# Side-chain replacements at a nanobody interface with a bacterial amidohydrolase

## The target and its site

The target is a bacterial amidohydrolase, or possibly one domain of it.

Target sequence: MPTPSHAPTVDTHVHAGLTKYEPVESLIDQMGHHGVDHAVLVQHMGMFDNDYLIDCARRHPGRFAIACLVNPEDPHATATLEAIVGTHPAVQGIRLYLADLFAGIPGAIALWDKANDLGLNITMAGTLAHLASGEMVATVRRFTKARLHVEHLSHPNPREDAPYPTYQRALALSAFDNTVLKVSGFYSFTTSPWSPYFDTLRFVDMALKAYGPERMMWGSDFPPVSGREGYGNAITFGRTHIPIADSHLRSALMGGTAMKYWKFDTTA

The site is a patch of helices and loops mixing nonpolar side chains, acidic groups and exposed backbone. The binder is a 115-residue nanobody, numbered sequentially along its chain, as is the target, rather than by an antibody scheme.

Starting binder: QVQLVESGGALVQPGGSLRLSCAASGFISSDDVYRWYRQAPGKEREWVAGMASRNSRRSYEDSVKGRFTISRDDARNTVYLQMNSLKPEDTAVYYCNVLSGGDYWGQGTQVTVSS

Folding the sequences together gives this model.
Amino acid sequence: MPTPSHAPTVDTHVHAGLTKYEPVESLIDQMGHHGVDHAVLVQHMGMFDNDYLIDCARRHPGRFAIACLVNPEDPHATATLEAIVGTHPAVQGIRLYLADLFAGIPGAIALWDKANDLGLNITMAGTLAHLASGEMVATVRRFTKARLHVEHLSHPNPREDAPYPTYQRALALSAFDNTVLKVSGFYSFTTSPWSPYFDTLRFVDMALKAYGPERMMWGSDFPPVSGREGYGNAITFGRTHIPIADSHLRSALMGGTAMKYWKFDTTA
Amino acid sequence: QVQLVESGGALVQPGGSLRLSCAASGFISSDDVYRWYRQAPGKEREWVAGMASRNSRRSYEDSVKGRFTISRDDARNTVYLQMNSLKPEDTAVYYCNVLSGGDYWGQGTQVTVSS
Repeated sequence: MPTPSHAPTVDTHVHAGLTKYEPVESLIDQMGHHGVDHAVLVQHMGMFDNDYLIDCARRHPGRFAIACLVNPEDPHATATLEAIVGTHPAVQGIRLYLADLFAGIPGAIALWDKANDLGLNITMAGTLAHLASGEMVATVRRFTKARLHVEHLSHPNPREDAPYPTYQRALALSAFDNTVLKVSGFYSFTTSPWSPYFDTLRFVDMALKAYGPERMMWGSDFPPVSGREGYGNAITFGRTHIPIADSHLRSALMGGTAMKYWKFDTTA
Repeated sequence: QVQLVESGGALVQPGGSLRLSCAASGFISSDDVYRWYRQAPGKEREWVAGMASRNSRRSYEDSVKGRFTISRDDARNTVYLQMNSLKPEDTAVYYCNVLSGGDYWGQGTQVTVSS
């Protein structure tokens, strides 16, 4: 019988940079200290030059995949995306903003169409209100070739009254095969002054019922997490406090699910 | 608890201008999406214009491009639709929509373009 204890651990939401955030070496130190095998480097807002992240993947073969960023105001945005994807096999996704799509911005629509045609991972930056909207259902139905990553547990609002009808509408996106949930960013929706963020388990329980661990993937949101609960507490929450009794399903959350969407052995 | 109040709808002759206002009472954030819709008698509600708050990017339905302008006054928490060169086919109830912490709709304001 194979042993499940060798399943990879993947951090699906991290940032690195030279002018914002920290150099990738800071992330690699955290990954080494906490036994994280792979990470998805997500380009940060406003940075349309993806060369540093591509260089990070080149210098650390087998460690990284990349979600790039493209300026929707670029009149050649779709050609730019295609060129970036062609630069290195680690580039397997794009971060796209739901607000631009819902405002009807032509360059944003074109990037969504192009990312869908390429079958990319789309990590969706937005809010609970965006995810709970009728436009979001239309979006999921339209972009079926892409793989749509919902960020930060769908951004539950800790002030919404039970039974959380807005959060329930956002979680209904789980009914579509092209969605997957990032389990990250707990500091942004906790009301607890310190970790473990047990108050968030009411939302985690709802997300587990909607998506299941085989459609959920842990992420730290490093480096912002360092100013909050810290990397170690964030990964401990995923490893031990999220209520998954089956060790194979917990391994899915902590890396197995991510391996279905991101390829880390991408040496050319 | 965002409440939206549209105003500025009127009867106007073809070629005239109107400015619709949508006053918001409550939070407005950089992630907000502002939209104008309209519904003519016997027709489905249709999108007219949109604006993403973070970057002030704007977009328009083809039939209103160059004639209509969506804008926002941060100080007044108000979204506008400036409508120029109005045509009879612009006759509709115009609705303001704000996607901000929730999906909020105004009750609408009637625009009638008729000689």

All structures and binding effects described here are computed, not measured. Each mutant is compared with the parent, the best design up to that point.

## The contact residues of the three loops

When binder Leu99 to Glu is modelled in CDR3, the complex is greatly destabilized. The leucine rests against target Phe102, Ala129, His130 and Ser133, whereas the mutant cannot be placed reliably. A carboxylate is probably costly to bury beside a phenyl ring, on a surface that already carries acidic groups.

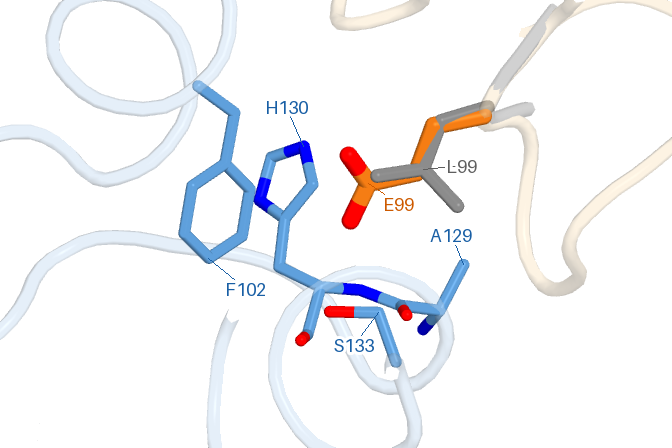
Leu99 to Glu, overlaid on the parent's pose, near target Phe102, Ala129, His130 and Ser133, with the old side chain gray, the new one orange and the target blue. Only one of the repeated predictions is pictured each time, with dashes for its possible hydrogen bonds; the text follows the consensus of the predictions, so the two can differ.

Combining Asp31 to Tyr in CDR1 with Ser59 to Phe in CDR2 sharply reduces predicted affinity. In the parent, Asp31 contacts target Thr127 and forms a backbone hydrogen bond with target His130. Ser59 lies against target Gly104 and Ile105, hydrogen bonding to the glycine's backbone. The mutant has no dependable pose. Phenylalanine cannot supply the serine's hydroxyl, although either replacement could be responsible.

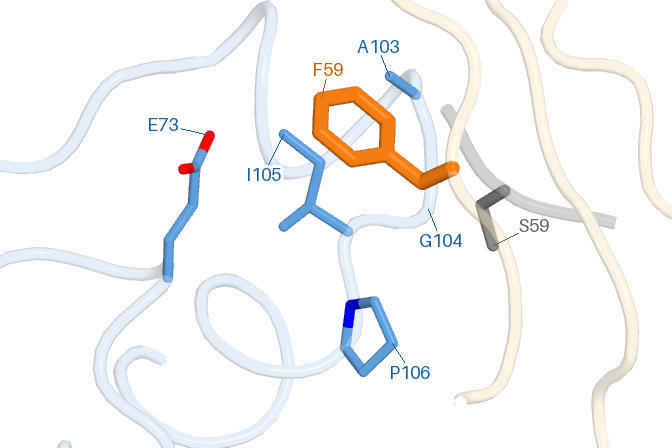
Ser59 to Phe with target Glu73 and Ala103 through Pro106.

With Met51 to Phe and Ser59 to Gln, both in CDR2, computed engagement falls far below the parent's. Position 51 only grazes target Ala103 before and after. Gln59 contacts target Gly104 and Pro106 but gives up the hydrogen bond and the contact with target Ile105. Binder Arg57 also loses its salt bridge to target Asp100, and binder Leu99 its contact with target Ser133. The longer amide may not fit where serine does, though its effect is not isolated.

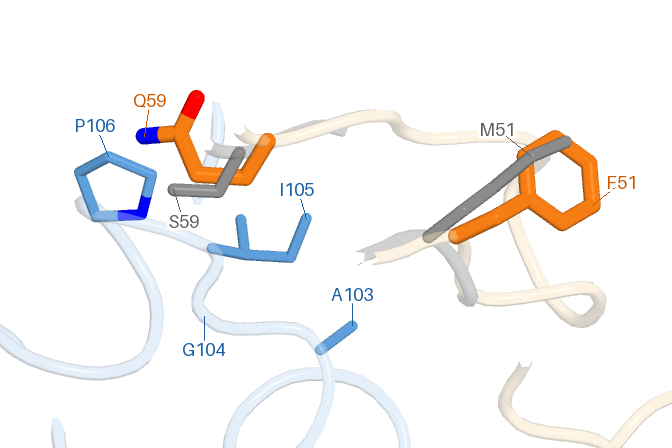
Ser59 to Gln and Met51 to Phe with target Ala103 through Pro106.

Gly101 to Phe and Gly102 to Ser in the binder's CDR3 leave predicted binding about as it is. Both positions merely brush target Ala129 in either design, so the added side chains appear to find room without finding a partner.

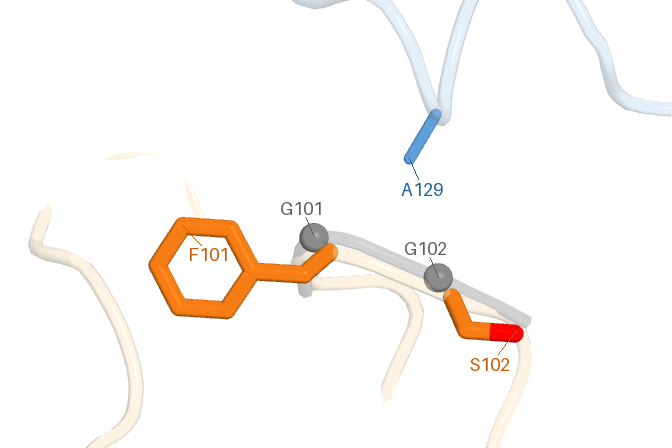
Gly101 to Phe and Gly102 to Ser beside target Ala129.

When Asp31 to Trp is modelled with Arg58 to Thr in CDR2, the complex is essentially unaffected. Trp31 keeps the aspartate's contacts and spreads onto target Met45, Tyr97, Ala125 and Gly126, while position 58 remains at the fringe of target Ile105. The wider footprint brings no net gain in this pairing, and both replacements are set aside.

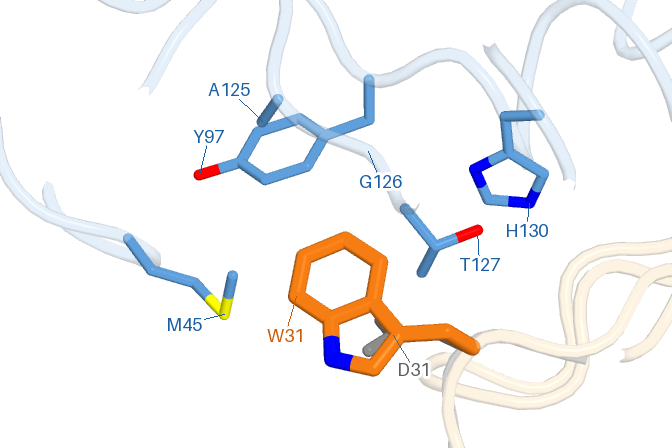
Asp31 to Trp with target Met45, Tyr97, Ala125, Gly126, Thr127 and His130.

The Leu99 to Tyr replacement is predicted to reduce affinity greatly. The leucine's packing around target Phe102 and His130 gives way to an uncertain pose. Since both glutamate and tyrosine fare badly here, the position seems to suit a compact, wholly nonpolar side chain.

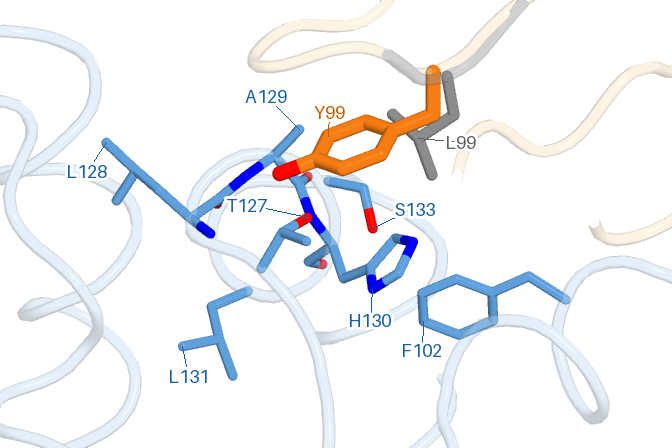
Leu99 to Tyr, overlaid on the parent's pose, with target Phe102, Thr127 through Leu131, and Ser133.

For Arg35 to Gly in CDR1 together with Arg54 to Gly in CDR2, modelled engagement is far poorer, and no reliable pose emerges. The parent's Arg35 forms a salt bridge with target Glu135, and its Arg54 lies against target Tyr97. Glycine can do neither and also makes the backbone more flexible. How much each loss contributes is unresolved.

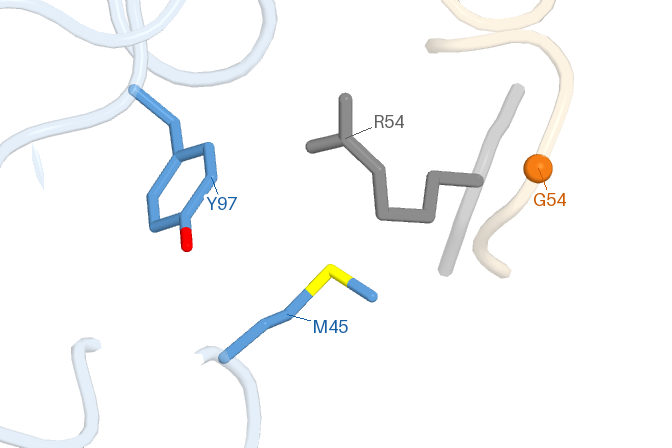
Arg54 to Gly, overlaid on the parent's pose, with target Met45 and Tyr97.

## The rim of the interface and its neighbors

Ser30 to Met in CDR1 and Ala52 to Thr in CDR2 together strengthen predicted binding. Position 30 has no consistent target contact in either form. Ala52 only skims target Ala99, Asp100 and Ala103, whereas Thr52 sits against the first two, and binder Arg57 gains packing against target Asp100. The slightly larger threonine plausibly fills a gap, although the methionine may contribute. This mutant becomes the parent.

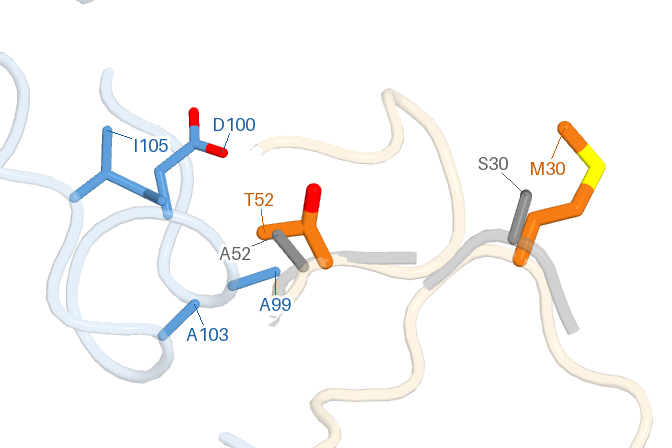
Ala52 to Thr and Ser30 to Met with target Ala99, Asp100, Ala103 and Ile105.

When Leu99 to Phe and Gly102 to Thr are modelled in CDR3, the complex is destabilized. Phe99 keeps target Phe102 but trades target His130 for Ser133 and Glu135, and Thr102 loses the glycine's faint contact with target Ala129. Binder Thr52 gains contact with target Ile105 and binder Ser59 a hydrogen bond to the backbone of target Ala103, but binder Asp103 comes close to the like charge of target Glu135. The ring may shift the binder unfavorably, consistent with a preference for leucine, though the threonine could share the blame.

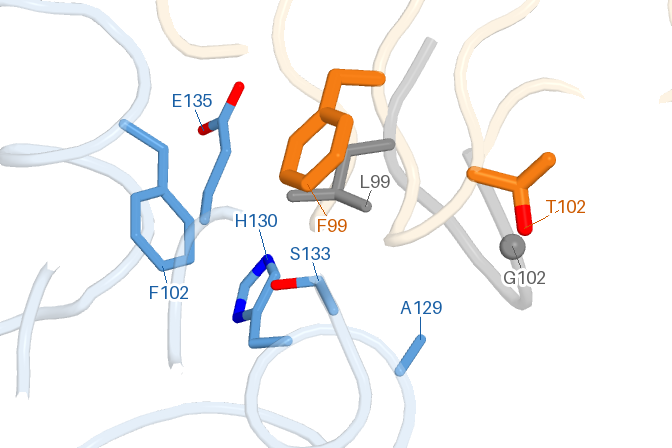
Leu99 to Phe and Gly102 to Thr with target Phe102, Ala129, His130, Ser133 and Glu135.

The pair Ser53 to Asn in CDR2 and Ser100 to Thr in CDR3 enhances predicted affinity. Position 53 stays without a steady partner, and position 100 stays in marginal contact with target Ala129, so the contacts do not explain the gain. Both replacements join the parent.

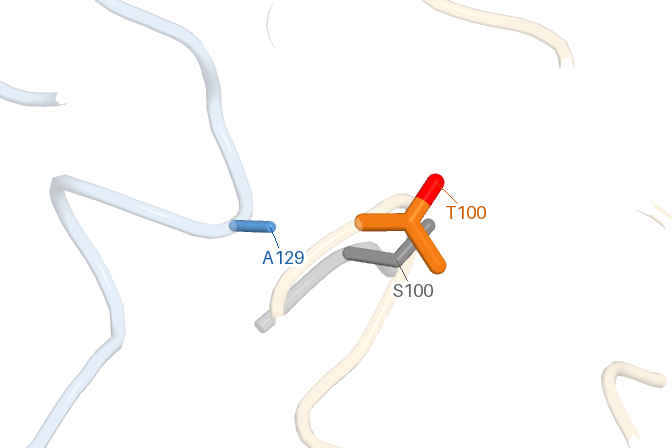
Ser100 to Thr beside target Ala129.

With Asp31 to Phe and Arg54 to Ile, computed engagement is reduced. Phe31 retains the contact with target Thr127 and the backbone bond to target His130, and adds target Met45. Ile54 rests on that same methionine, as Arg54 does in this parent. The contacts show no loss, but removing two charges at the rim could alter solvation or longer-range electrostatics.

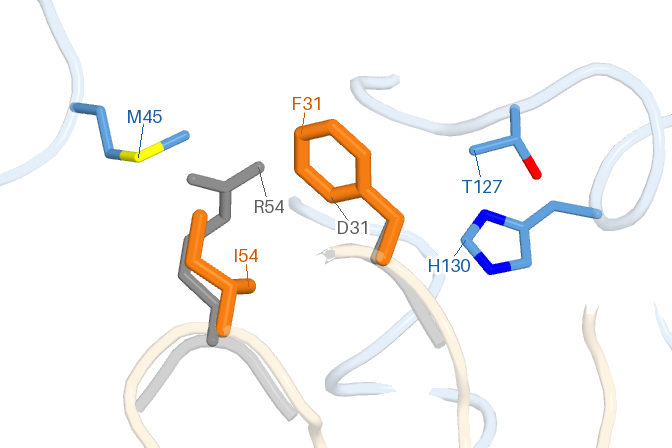
Asp31 to Phe and Arg54 to Ile with target Met45, Thr127 and His130.

## CDR2 and the flanking loops

Gly50 to Leu and Ser59 to Asn in the binder's CDR2 greatly weaken predicted binding. The parent's Gly50 just reaches target Ala103, while Ser59 hydrogen bonds to the backbone of target Gly104. The mutant has no trustworthy pose. Both new side chains are larger, and either might obstruct close approach to this stretch of the target.

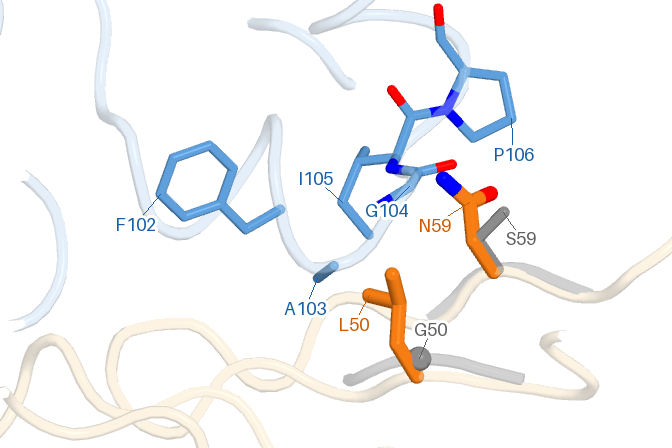
Ser59 to Asn and Gly50 to Leu, overlaid on the parent's pose, with target Phe102 through Pro106.

When Asp31 to Phe is modelled with Thr100 to Ser, the complex is greatly destabilized. Phe31 again adds target Met45 to the aspartate's contacts, and Ser100 grazes target Thr127 as well as Ala129. The contacts do not account for so large a drop. Because this mutant fares worse than the other Phe31 pairing and undoes part of an earlier gain, Thr100 may matter, but no mutant tests it alone.

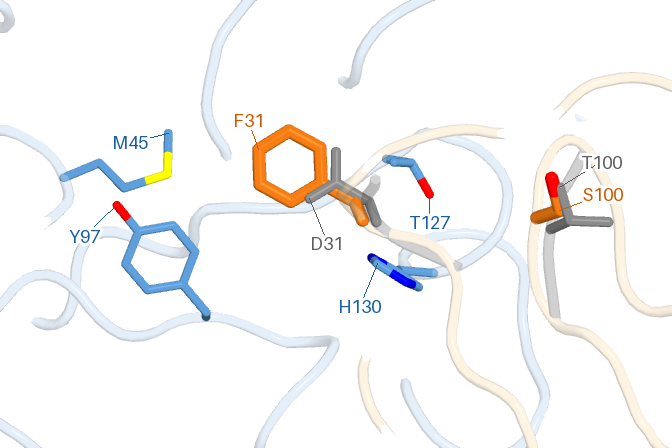
Asp31 to Phe and Thr100 to Ser with target Met45, Tyr97, Thr127 and His130.

The single replacement Ser59 to Thr sharply reduces predicted affinity. Threonine still lies against target Gly104 and Ile105, but its hydrogen bond moves from the backbone of target Gly104 to that of Ala103. The rest of CDR2 adjusts: Thr52 trades target Asp100 for Ala103, Arg57 loses target Pro72, and Arg54 leaves target Met45 for Tyr97 and a salt bridge with Asp100. One extra methyl group apparently resettles the loop, suggesting a tight size limit that fits every replacement tried here.

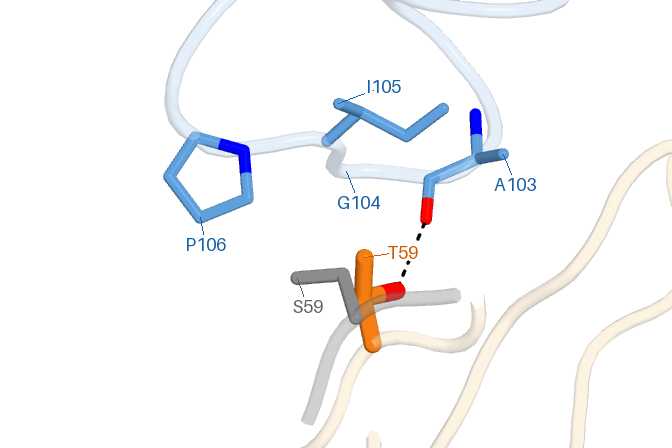
Ser59 to Thr with target Ala103 through Pro106.

With Gly101 to Thr in CDR3, modelled engagement improves. The position still only brushes target Ala129, and binder Thr52 loses contact with target Ala99, so the contacts offer no explanation. A β-branched residue may steady the loop in a way that the earlier phenylalanine, paired with Ser102, does not. This replacement is kept.

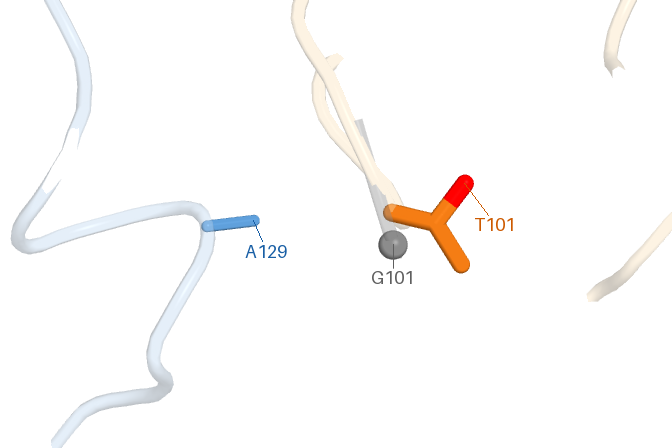
Gly101 to Thr beside target Ala129.

## What the target asks of a binder

The best design carries Ser30 to Met, Ala52 to Thr, Ser53 to Asn, Ser100 to Thr and Gly101 to Thr. It has a confidently modelled interface and is predicted to bind far better than the starting nanobody.

Final binder: QVQLVESGGALVQPGGSLRLSCAASGFISMDDVYRWYRQAPGKEREWVAGMTNRNSRRSYEDSVKGRFTISRDDARNTVYLQMNSLKPEDTAVYYCNVLTTGDYWGQGTQVTVSS

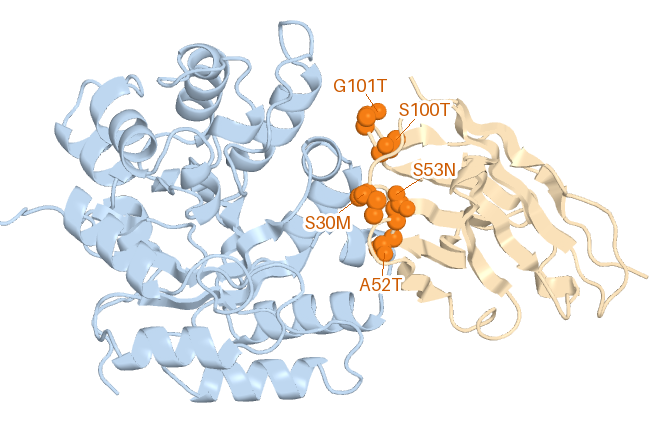
The whole final complex, with the target pale blue, the binder pale orange and side chains that differ from the start as orange spheres.

The predictions favor keeping the original contact residues. Binder position 99 needs a compact nonpolar side chain, leucine, against target Phe102, Ala129 and His130. Position 59 needs the small hydroxyl of serine to reach the backbone of target Gly104. Binder Val33, never varied, covers target Ala99, Phe102 and Ala103.

Arginines complement the target's acids. Binder Arg35 pairs with target Glu135 and hydrogen bonds to the backbone of target Phe102, while binder Arg57 bridges target Glu73 and Asp100, although neither is tested alone. Binder Asp103 remains near target Glu135, a possible repulsion left unexplored.

The predicted gains come from modest changes around these residues, notably threonine at binder positions 52, 100 and 101, of which only the last is isolated. The predictions argue against acidic or aromatic residues at 99, anything larger than serine at 59, and stripping Arg35 and Arg54 together. Aromatic rings at 31 can add contacts, but no mutant carrying one improves on its parent.